# Fitting a nanobody to a DUF4157 domain

A tyrosine, with its broad ring and hydrogen-bonding tip, sits in a helix of our target, the DUF4157 domain-containing protein from Orenia metallireducens. What should a nanobody offer this surface?

Target: MQLRHVKKTAKKAGIGLKGVKVKIVRDPDLMGRDLYGYAGGNRIQLYPDAFSSRENLVKTLGHERMHIYQESIFGKPKDTTTLNKFEKAAYGSEEMWWDHYLNNKGK

Starting nanobody: QVQLQESGGGLVQAGGSLRLSCKASGISLSNPDMTWYRQAPGKERELVALIIGEVLTRTVDSVKGRFTISRDNVQNTVYLEMNNLKPEDTAVYYCNAWVTETMRHYWGQGTQVTVSS

Structure prediction before any mutation:
């Protein structure tokens, strides 16, 4: 779990991380808790479950990158309805990021 | 410093097409999230289309299938291709870049699109 590997993976997936501060949260007690990532401002945190597969890492990065954009446009969600819309859009992007990664794998 | 310049607006008949351009200087457009907004007289500015990274594009439902956003990293330009234009598309169109390094939005000055019936 190295930052260099994360940045290379994001680049292959077409996920723009320039200017994004990425932190890998290394806490074994978080494994298996279905905690993948968090985003706020220009920061992304990656939890242990995000590294369970290349697909999970790509999807987590794309998902959290979407939240950075959403927050920049709309601010933080202030009710459950808005939160659900943001999550639906972020989940809806995950296959697109993964498909792009697969088209560029081997680099 | 960072500057965005829209162009390509004008007067067009309903059913016609226009391509808007947003040329950037002072930043590379390969990184910023780019969004097109529009504002009709007496209305609030509304999001029309966005592009995040190289691949993620979205349009609002009212323009879905008619408008396409794209970027050209060699020309440092973002485009909005508008087809089958309708009178309700009449507005000033603005491009916006959100630059993650600065956590700032940058706006162009806007370009007028007028669709006559």
């Amino acid at each position: 779990m190295q930052l260099r590997h994360v940045k290379k993976t994001a680049k292959k997936a077409g996920i723009g991380l320039k200017g994004v501060k990425v932190k890998i949260v290394r806490d074994p007690d978080l494994m298996g808790r279905d905690l993948y990532g968090y985003a706020g401002g220009n920061r992304i945190q990656l939890y242990p479950d995000a590294f369970s597969s290349r697909e999970n890492l790509v999807k987590t990065l794309g998902h959290e990158r979407m939240h950075i954009y959403q927050e920049s446009i709309f601010g933080k969600p202030k009710d459950t309805t808005t939160l659900n819309k943001f999550e639906k859009a972020a989940y809806g992007s995950e296959e697109m990021w993964w498909d792009h990664y697969l088209n560029n794998k081997g680099k | 410093q960072v500057q965005l310049q829209e162009s390509g607006g004008g007067l067009v008949q309903a059913g016609g097409s226009l391509r808007l351009s947003c040329k950037a200087s002072g930043i590379s457009l390969s990184n910023p999230d780019m969004t097109w907004y529009r504002q009709a007289p007496g209305k609030e500015r509304e999001l029309v289309a966005l592009i995040i990274g190289e691949v993620l594009t979205r349009t609002v439902d009212s323009v879905k299938g008619r408008f396409t956003i794209s970027r050209d990293n060699v020309q440092n330009t973002v485009y909005l291709e508008m087809n089958n234009l309708k009178p309700e598309d009449t507005a000033v169109y603005y491009c916006n870049a959100w630059v993650t390094e600065t956590m700032r939005h940058y706006w162009g000055q806007g370009t007028q699109v007028t669709v006559s019936s």

Every structure and outcome here is computed, so treat each as an informed guess rather than a measurement. Mutations are always in the binder, numbered sequentially rather than by an antibody scheme.

## 1. p.Thr35Trp and p.Gly53Glu

Problem: The starting design, our running best, has no reliable placement on the target, so its contacts are unknown. Would a mutant with more bulk in CDR1 and an acid in CDR2 be preferred?

Solution: No, the start is predicted to bind better. The mutant also lacks a reliable placement, so contacts cannot explain why.

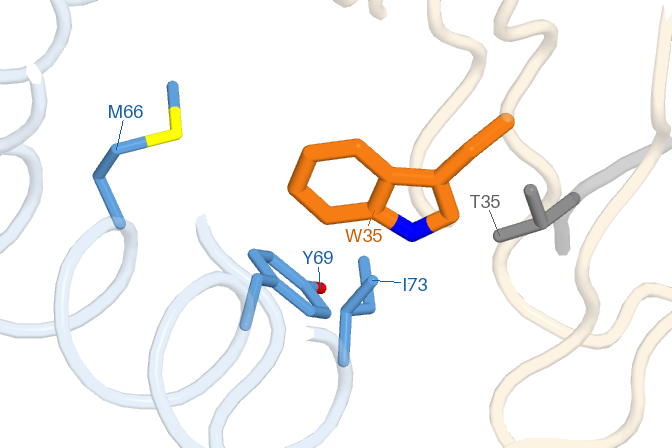
Mutation p.Thr35Trp near target Met66, Tyr69 and Ile73, with the old side chain gray, the new one orange and target residues blue. These views use one predicted model apiece and draw its polar contacts as dashes; the discussion ignores those that don't recur across predictions.

## 2. p.Ile52Val and p.Gly53Pro

Problem: These trim a side chain and stiffen CDR2. Help, hindrance or neither?

Solution: A predicted hindrance, with the pose still unsettled. Proline may forbid a backbone shape that glycine allows.

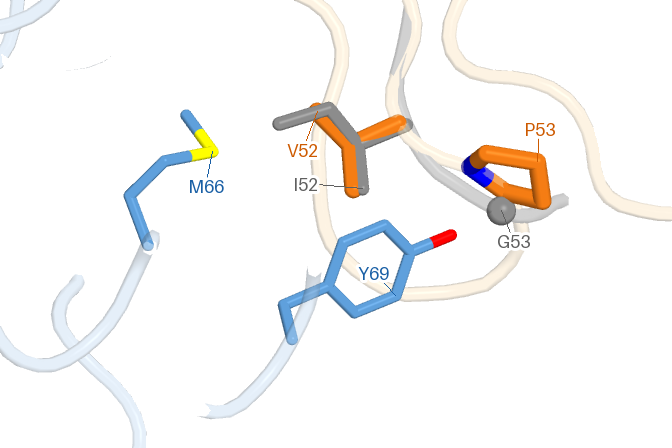
Mutations p.Ile52Val and p.Gly53Pro near target Met66 and Tyr69, with the old binder overlaid on the new pose.

## 3. p.Ile52Asn and p.Glu54Gly

Problem: CDR2 trades a hydrocarbon for an amide and loses an acid. What do you anticipate?

Solution: A predicted decline. Neither design docks convincingly, so the cause stays open.

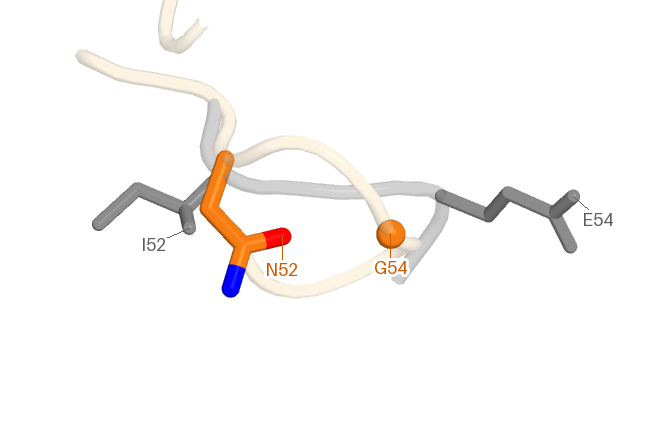
Mutations p.Ile52Asn and p.Glu54Gly, with the old binder overlaid on the new pose and no target residue close enough to draw.

## 4. p.Asp33Leu and p.Glu101Gln

Problem: CDR1 and CDR3 each lose a negative charge. How would you characterise the effect?

Solution: Unfavourable: modelled binding suffers. No dependable pose shows whether either charge matters.

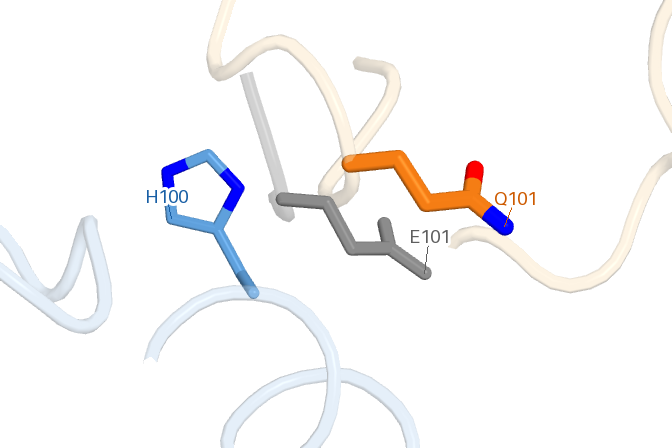
Mutation p.Glu101Gln near target His100, with the old binder overlaid on the new pose.

## 5. p.Asn31Asp and p.His105Lys

Problem: CDR1 gains an acid, and CDR3 swaps a ring for a flexible base. Does this outperform the running best?

Solution: No, it underperforms in the prediction. Placement remains uncertain, and we cannot divide the blame.

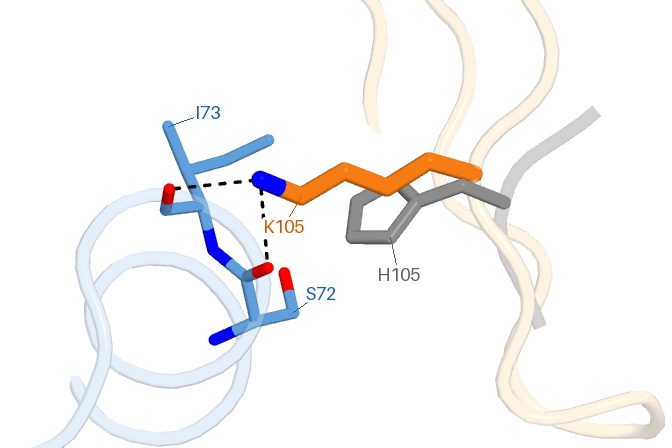
Mutation p.His105Lys near target Ser72 and Ile73.

## 6. p.Ile52Phe and p.Gly53Asp

Problem: CDR2 takes an aromatic ring beside an acid. What happens to binding?

Solution: It is predicted to go down, with no trustworthy contacts to explain it.

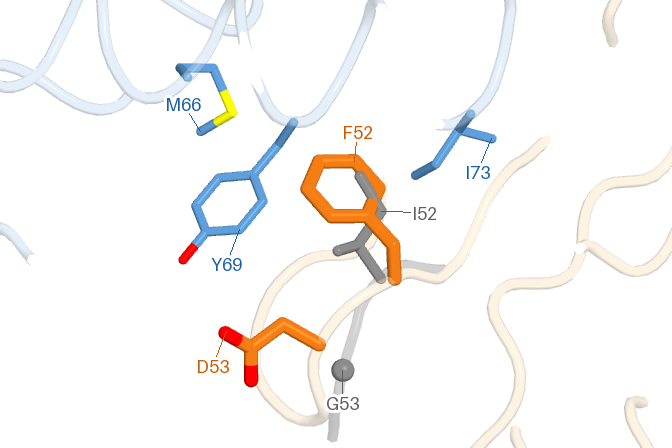
Mutations p.Ile52Phe and p.Gly53Asp near target Met66, Tyr69 and Ile73, with the old binder overlaid on the new pose.

## 7. p.Asp33Tyr and p.Glu54Gln

Problem: Acids in CDR1 and CDR2 become neutral but keep polar groups. Would this mutant be preferred?

Solution: No, the prediction favors the running best. The pose is again unresolved.

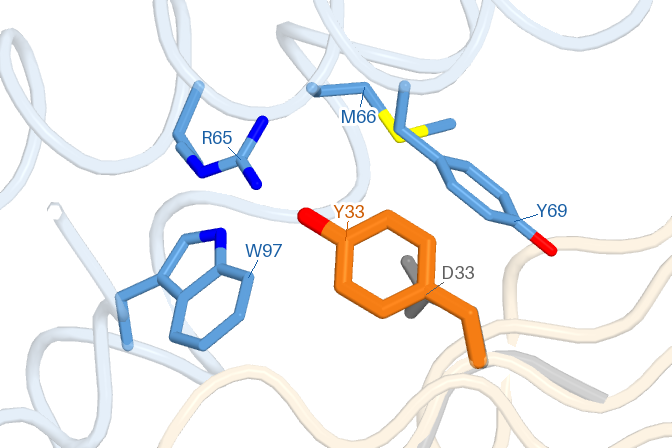
Mutation p.Asp33Tyr near target Arg65, Met66, Tyr69 and Trp97, with the old binder overlaid on the new pose.

## 8. p.Glu101Tyr and p.Met103His

Problem: Two rings replace flexible side chains in CDR3. Your verdict?

Solution: A computed hindrance. The added rings bring no definite pose.

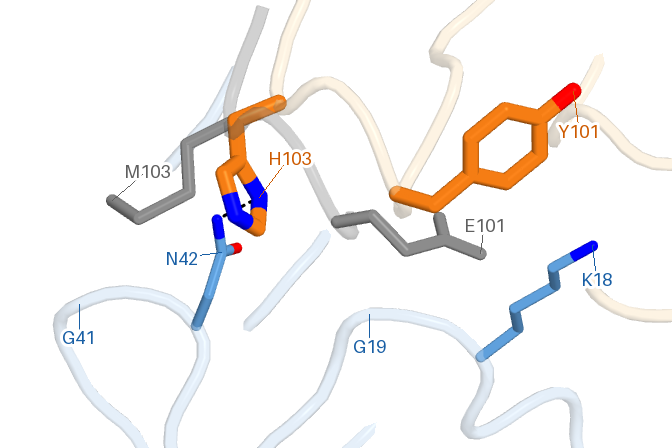
Mutations p.Glu101Tyr and p.Met103His near target Lys18, Gly19, Gly41 and Asn42.

## 9. p.Leu56Tyr and p.Trp98Phe

Problem: CDR2 gains a ring while CDR3 gets a smaller one. What would you expect?

Solution: A predicted improvement, and this becomes the running best. A credible pose appears, with Tyr56 against target Met66, Ser93, Met96 and Trp97, and Phe98 against target Ser72. Tyrosine may suit that largely hydrophobic patch, or phenylalanine may fit where tryptophan cannot.

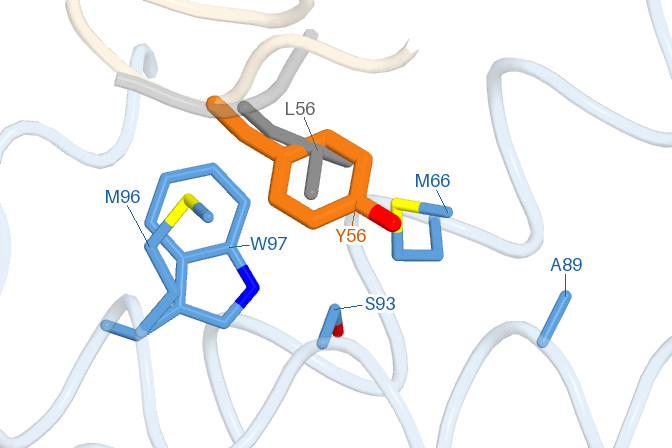
Mutation p.Leu56Tyr near target Met66, Ser93, Met96 and Trp97.

## 10. p.Ser28Met and p.Phe98Tyr

Problem: In CDR1, Ser28 grazes target Lys18, while Phe98 rests on target Ser72. How would you describe the effect of enlarging both?

Solution: Unfavourable, as modelled. The new residues keep those contacts, but Val55 leaves target Gly14 and His105 loses its hydrogen bond to target Ser72. The added hydroxyl may disturb the fit around that serine.

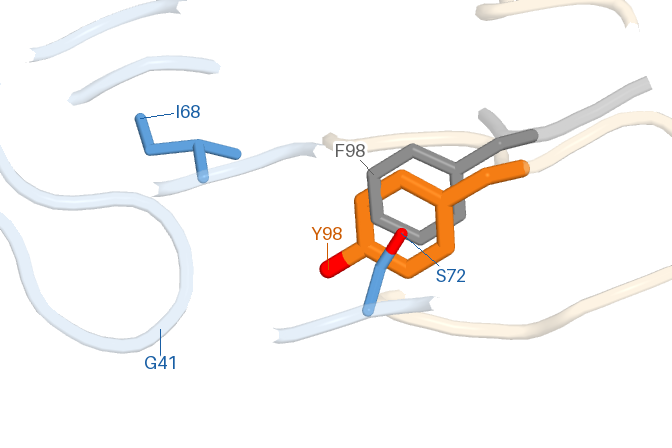
Mutation p.Phe98Tyr near target Gly41, Ile68 and Ser72.

## 11. p.Thr100Val and p.Arg104Lys

Problem: In CDR3, Thr100 hydrogen-bonds to the backbone of target Lys18, touches target Val20 and bonds through its own backbone to target Asn42. Arg104 has no lasting partner. Does the mutant outperform the running best?

Solution: Yes, in the prediction, and both mutations carry forward. Val100 gives up the Lys18 bond but keeps the others and adds packing against Asn42; Lys104 stays unengaged. Asn31 now meets target Lys18, while the backbones of Val55 and Glu101 bond to target Gly14 and Asn42 respectively. A methyl replacing the hydroxyl plausibly suits the greasy Val20.

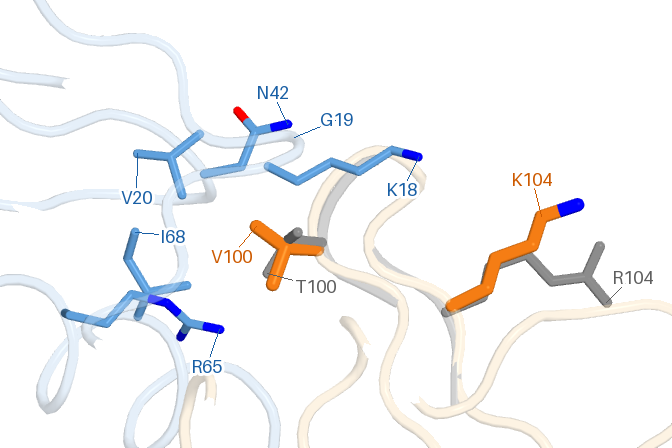
Mutations p.Thr100Val and p.Arg104Lys, with target Lys18, Val20 and Asn42.

## 12. p.Glu54Thr and p.Val55Thr

Problem: Both CDR2 residues make backbone hydrogen bonds with target Gly14 and pack against it. Glu54 also touches target Gly16, and Val55 target Met96, Trp97 and His100. What happens to binding?

Solution: Predicted binding falls. Both threonines bond to Gly14's backbone, but contact with Gly16, Met96 and Trp97 goes, as does Val100's bond to target Asn42. The new bonds probably cannot repay the lost hydrophobic packing.

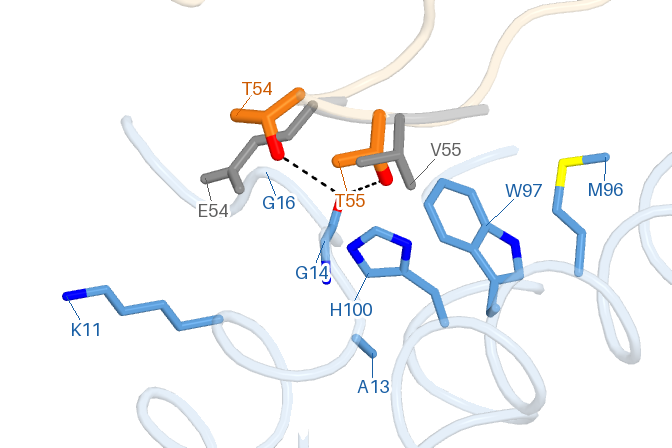
Mutations p.Glu54Thr and p.Val55Thr near target Gly14, Gly16, Met96, Trp97 and His100.

## 13. p.Asp33Val and p.Tyr56Leu

Problem: Asp33 forms a salt bridge with target Arg65 and leans on target Tyr69. Tyr56 covers the target's Met66, Ser93, Met96 and Trp97. Would two aliphatic replacements be preferred?

Solution: No, the running best is predicted to bind far better. The mutant has no settled pose. Valine cannot pair with arginine, a likely cost, though restoring leucine may also hurt.

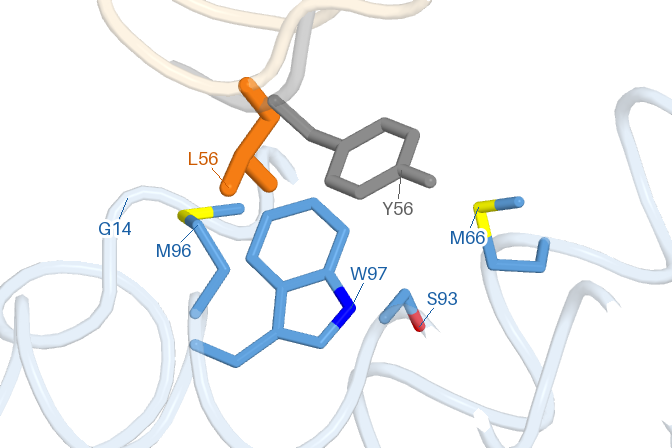
Mutation p.Tyr56Leu, laid onto the earlier pose, near target Met66, Ser93, Met96 and Trp97.

## 14. p.Asp33Thr and p.Ile52Pro

Problem: Asp33 pairs with target Arg65, and Ile52 lies against target Arg65, Met66 and Tyr69. Help, hindrance or neither?

Solution: A large predicted hindrance, and the pose becomes unreliable. Threonine lacks the charge, and proline may distort CDR2.

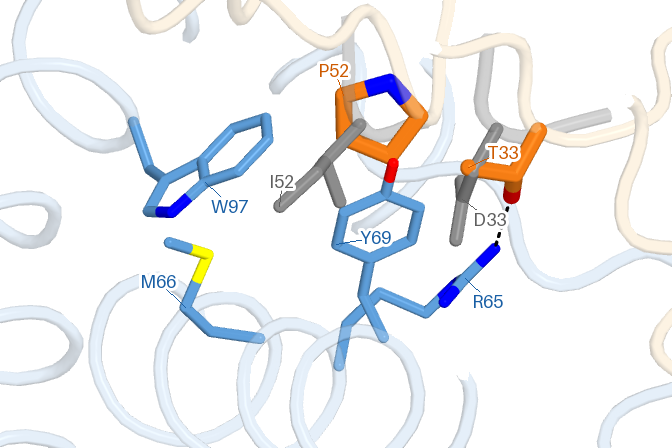
Mutations p.Asp33Thr and p.Ile52Pro near target Arg65, Met66, Tyr69 and Trp97.

## 15. p.Phe98Ser and p.Met103Asp

Problem: Phe98 touches target Ser72, and Met103 target Gly41 and Asn42. What do you anticipate from small polar replacements?

Solution: A computed decline. Both hydrogen-bond to Ser72, but Val100 shifts from target Val20 to Ile68, and both Val100 and Glu101 lose their backbone bonds to target Asn42. The larger side chains probably help seat CDR3.

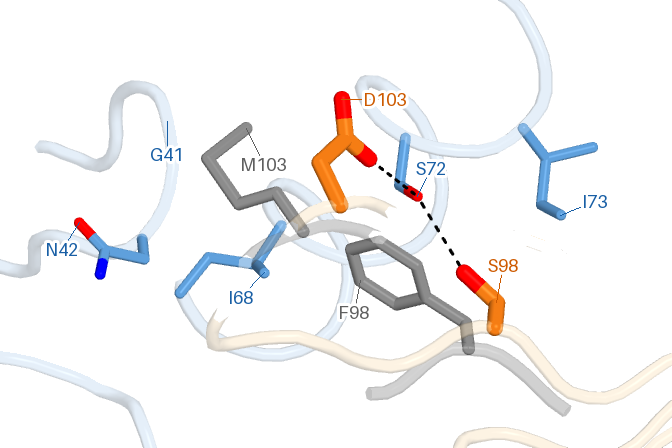
Mutations p.Phe98Ser and p.Met103Asp near target Gly41, Asn42, Ile68 and Ser72.

## 16. p.Glu54Thr and p.Val100Ser

Problem: Glu54 meets target Gly14 and Gly16, and Val100 meets target Val20 and Asn42. Characterise the effect.

Solution: Strongly unfavourable in the model, with no dependable pose left. Thr54 retains a pose in mutant 12, so suspicion falls on serine, which lacks the methyl bulk of valine or threonine.

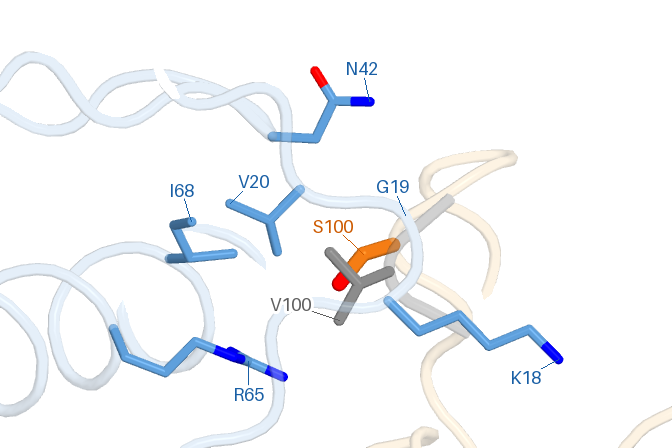
Mutation p.Val100Ser near target Lys18, Val20 and Asn42.

## 17. p.Asp33Ser and p.Val55Ala

Problem: Asp33 holds target Arg65, while Val55 spans target Gly14, Met96, Trp97 and His100. Do smaller residues outperform them?

Solution: No, they are predicted to do far worse. Ser33 offers Arg65 only a hydrogen bond, and Ala55 loses Gly14. Val100 gains target Gly19, but CDR3's backbone bonds to target Asn42 vanish and His105 leaves target Ile73. Weakening two anchors seemingly loosens the wider interface.

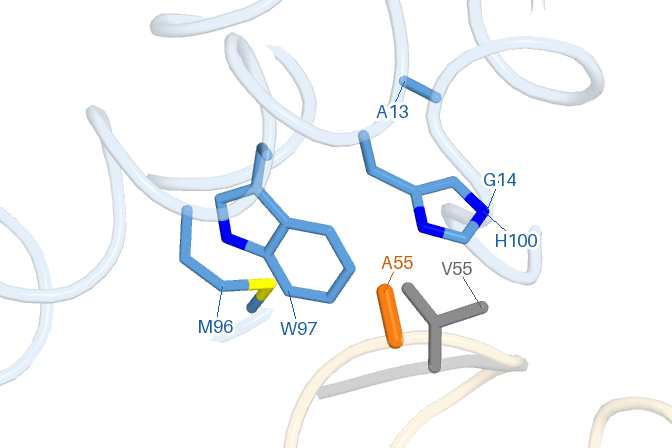
Mutation p.Val55Ala near target Gly14, Met96, Trp97 and His100.

## 18. p.Asn31Asp and p.Tyr56Val

Problem: Asn31 rests against target Lys18, and Tyr56 against target Met66, Ser93, Met96 and Trp97. What happens to binding?

Solution: Predicted binding rises sharply, giving a new running best. Asp31 adds a salt bridge to Lys18, while Val56 only brushes Met96. Framework Tyr37 now hydrogen-bonds to target Tyr69, Leu50 reaches Met66, Ile52 trades Tyr69 for Trp97, and Val55 leaves target Gly14. Charge pairing and a resettled CDR2 may both contribute. Context may matter too, since Asp31 also appears in the unsuccessful mutant 5.

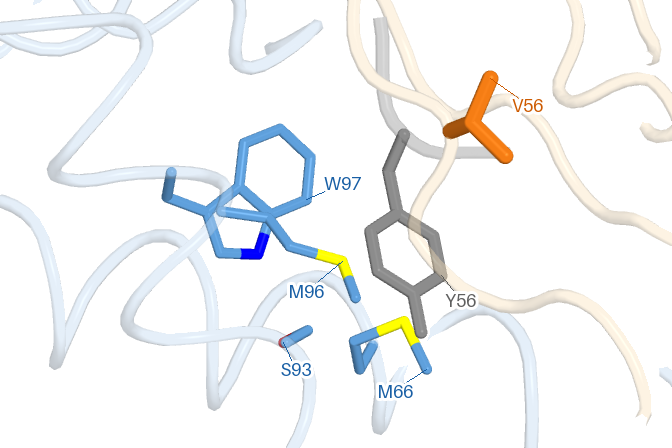
Mutation p.Tyr56Val near target Met66, Ser93, Met96 and Trp97.

## 19. p.Asp33Tyr and p.Val56Ala

Problem: Asp33 still engages target Arg65 and Tyr69, and Val56 skims target Met96. Would this mutant be preferred?

Solution: No, its predicted binding is far worse, and its placement uncertain. Losing the salt bridge is the likelier cause, though Asp33 is never changed alone.

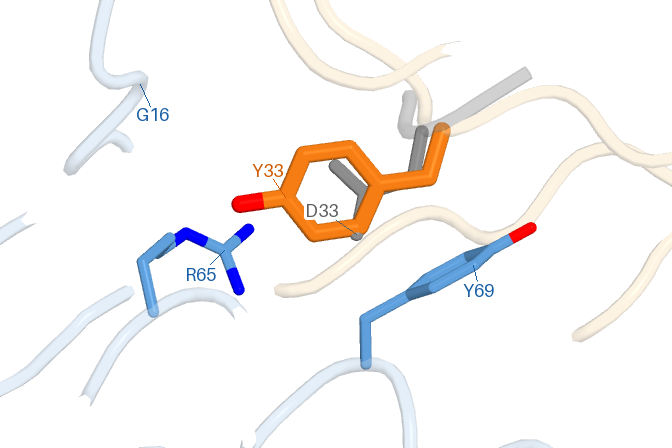
Mutation p.Asp33Tyr near target Gly16, Arg65 and Tyr69.

## What the target wants

Mutant 18 is the overall best, predicted to bind far better than the start and with a confidently modelled interface. It carries p.Asn31Asp, p.Leu56Val, p.Trp98Phe, p.Thr100Val and p.Arg104Lys.

Final nanobody: QVQLQESGGGLVQAGGSLRLSCKASGISLSDPDMTWYRQAPGKERELVALIIGEVVTRTVDSVKGRFTISRDNVQNTVYLEMNNLKPEDTAVYYCNAFVVETMKHYWGQGTQVTVSS

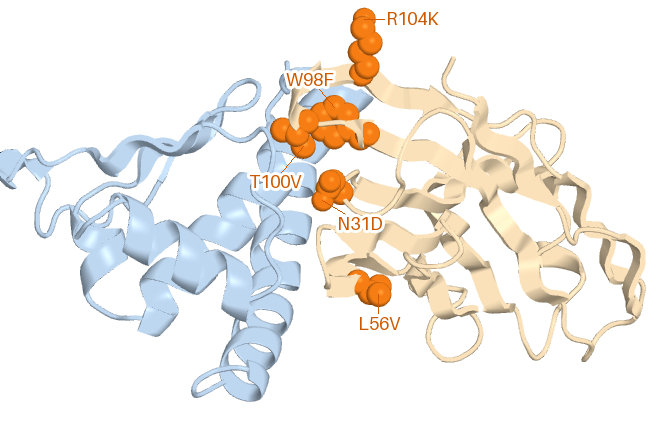
The final complex, with the target pale blue, the binder pale orange and side chains that differ from the start as orange spheres.

The predictions favor acids at binder positions 31 and 33, facing target Lys18 and Arg65, and hydroxyls at 35 and 37 to bond with target Tyr69. In CDR2, they favor hydrophobic Leu50, Ile52 and Val55 over the target patch of Met66, Met96 and Trp97, a compact valine at 56, and Glu54 bonding to target Gly14 and His100.

In CDR3, they favor Phe98 against target Ile68, Tyr69 and Ser72, Val100 against target Val20, Met103 against target Gly41 and Asn42, and His105 bonding to target Ser72.

They discourage neutralising Asp33, putting proline at 52 or 53, and trading packing at 55, 98, 100 or 103 for small polar groups. Because the mutations all come in pairs, each single-position preference remains an inference.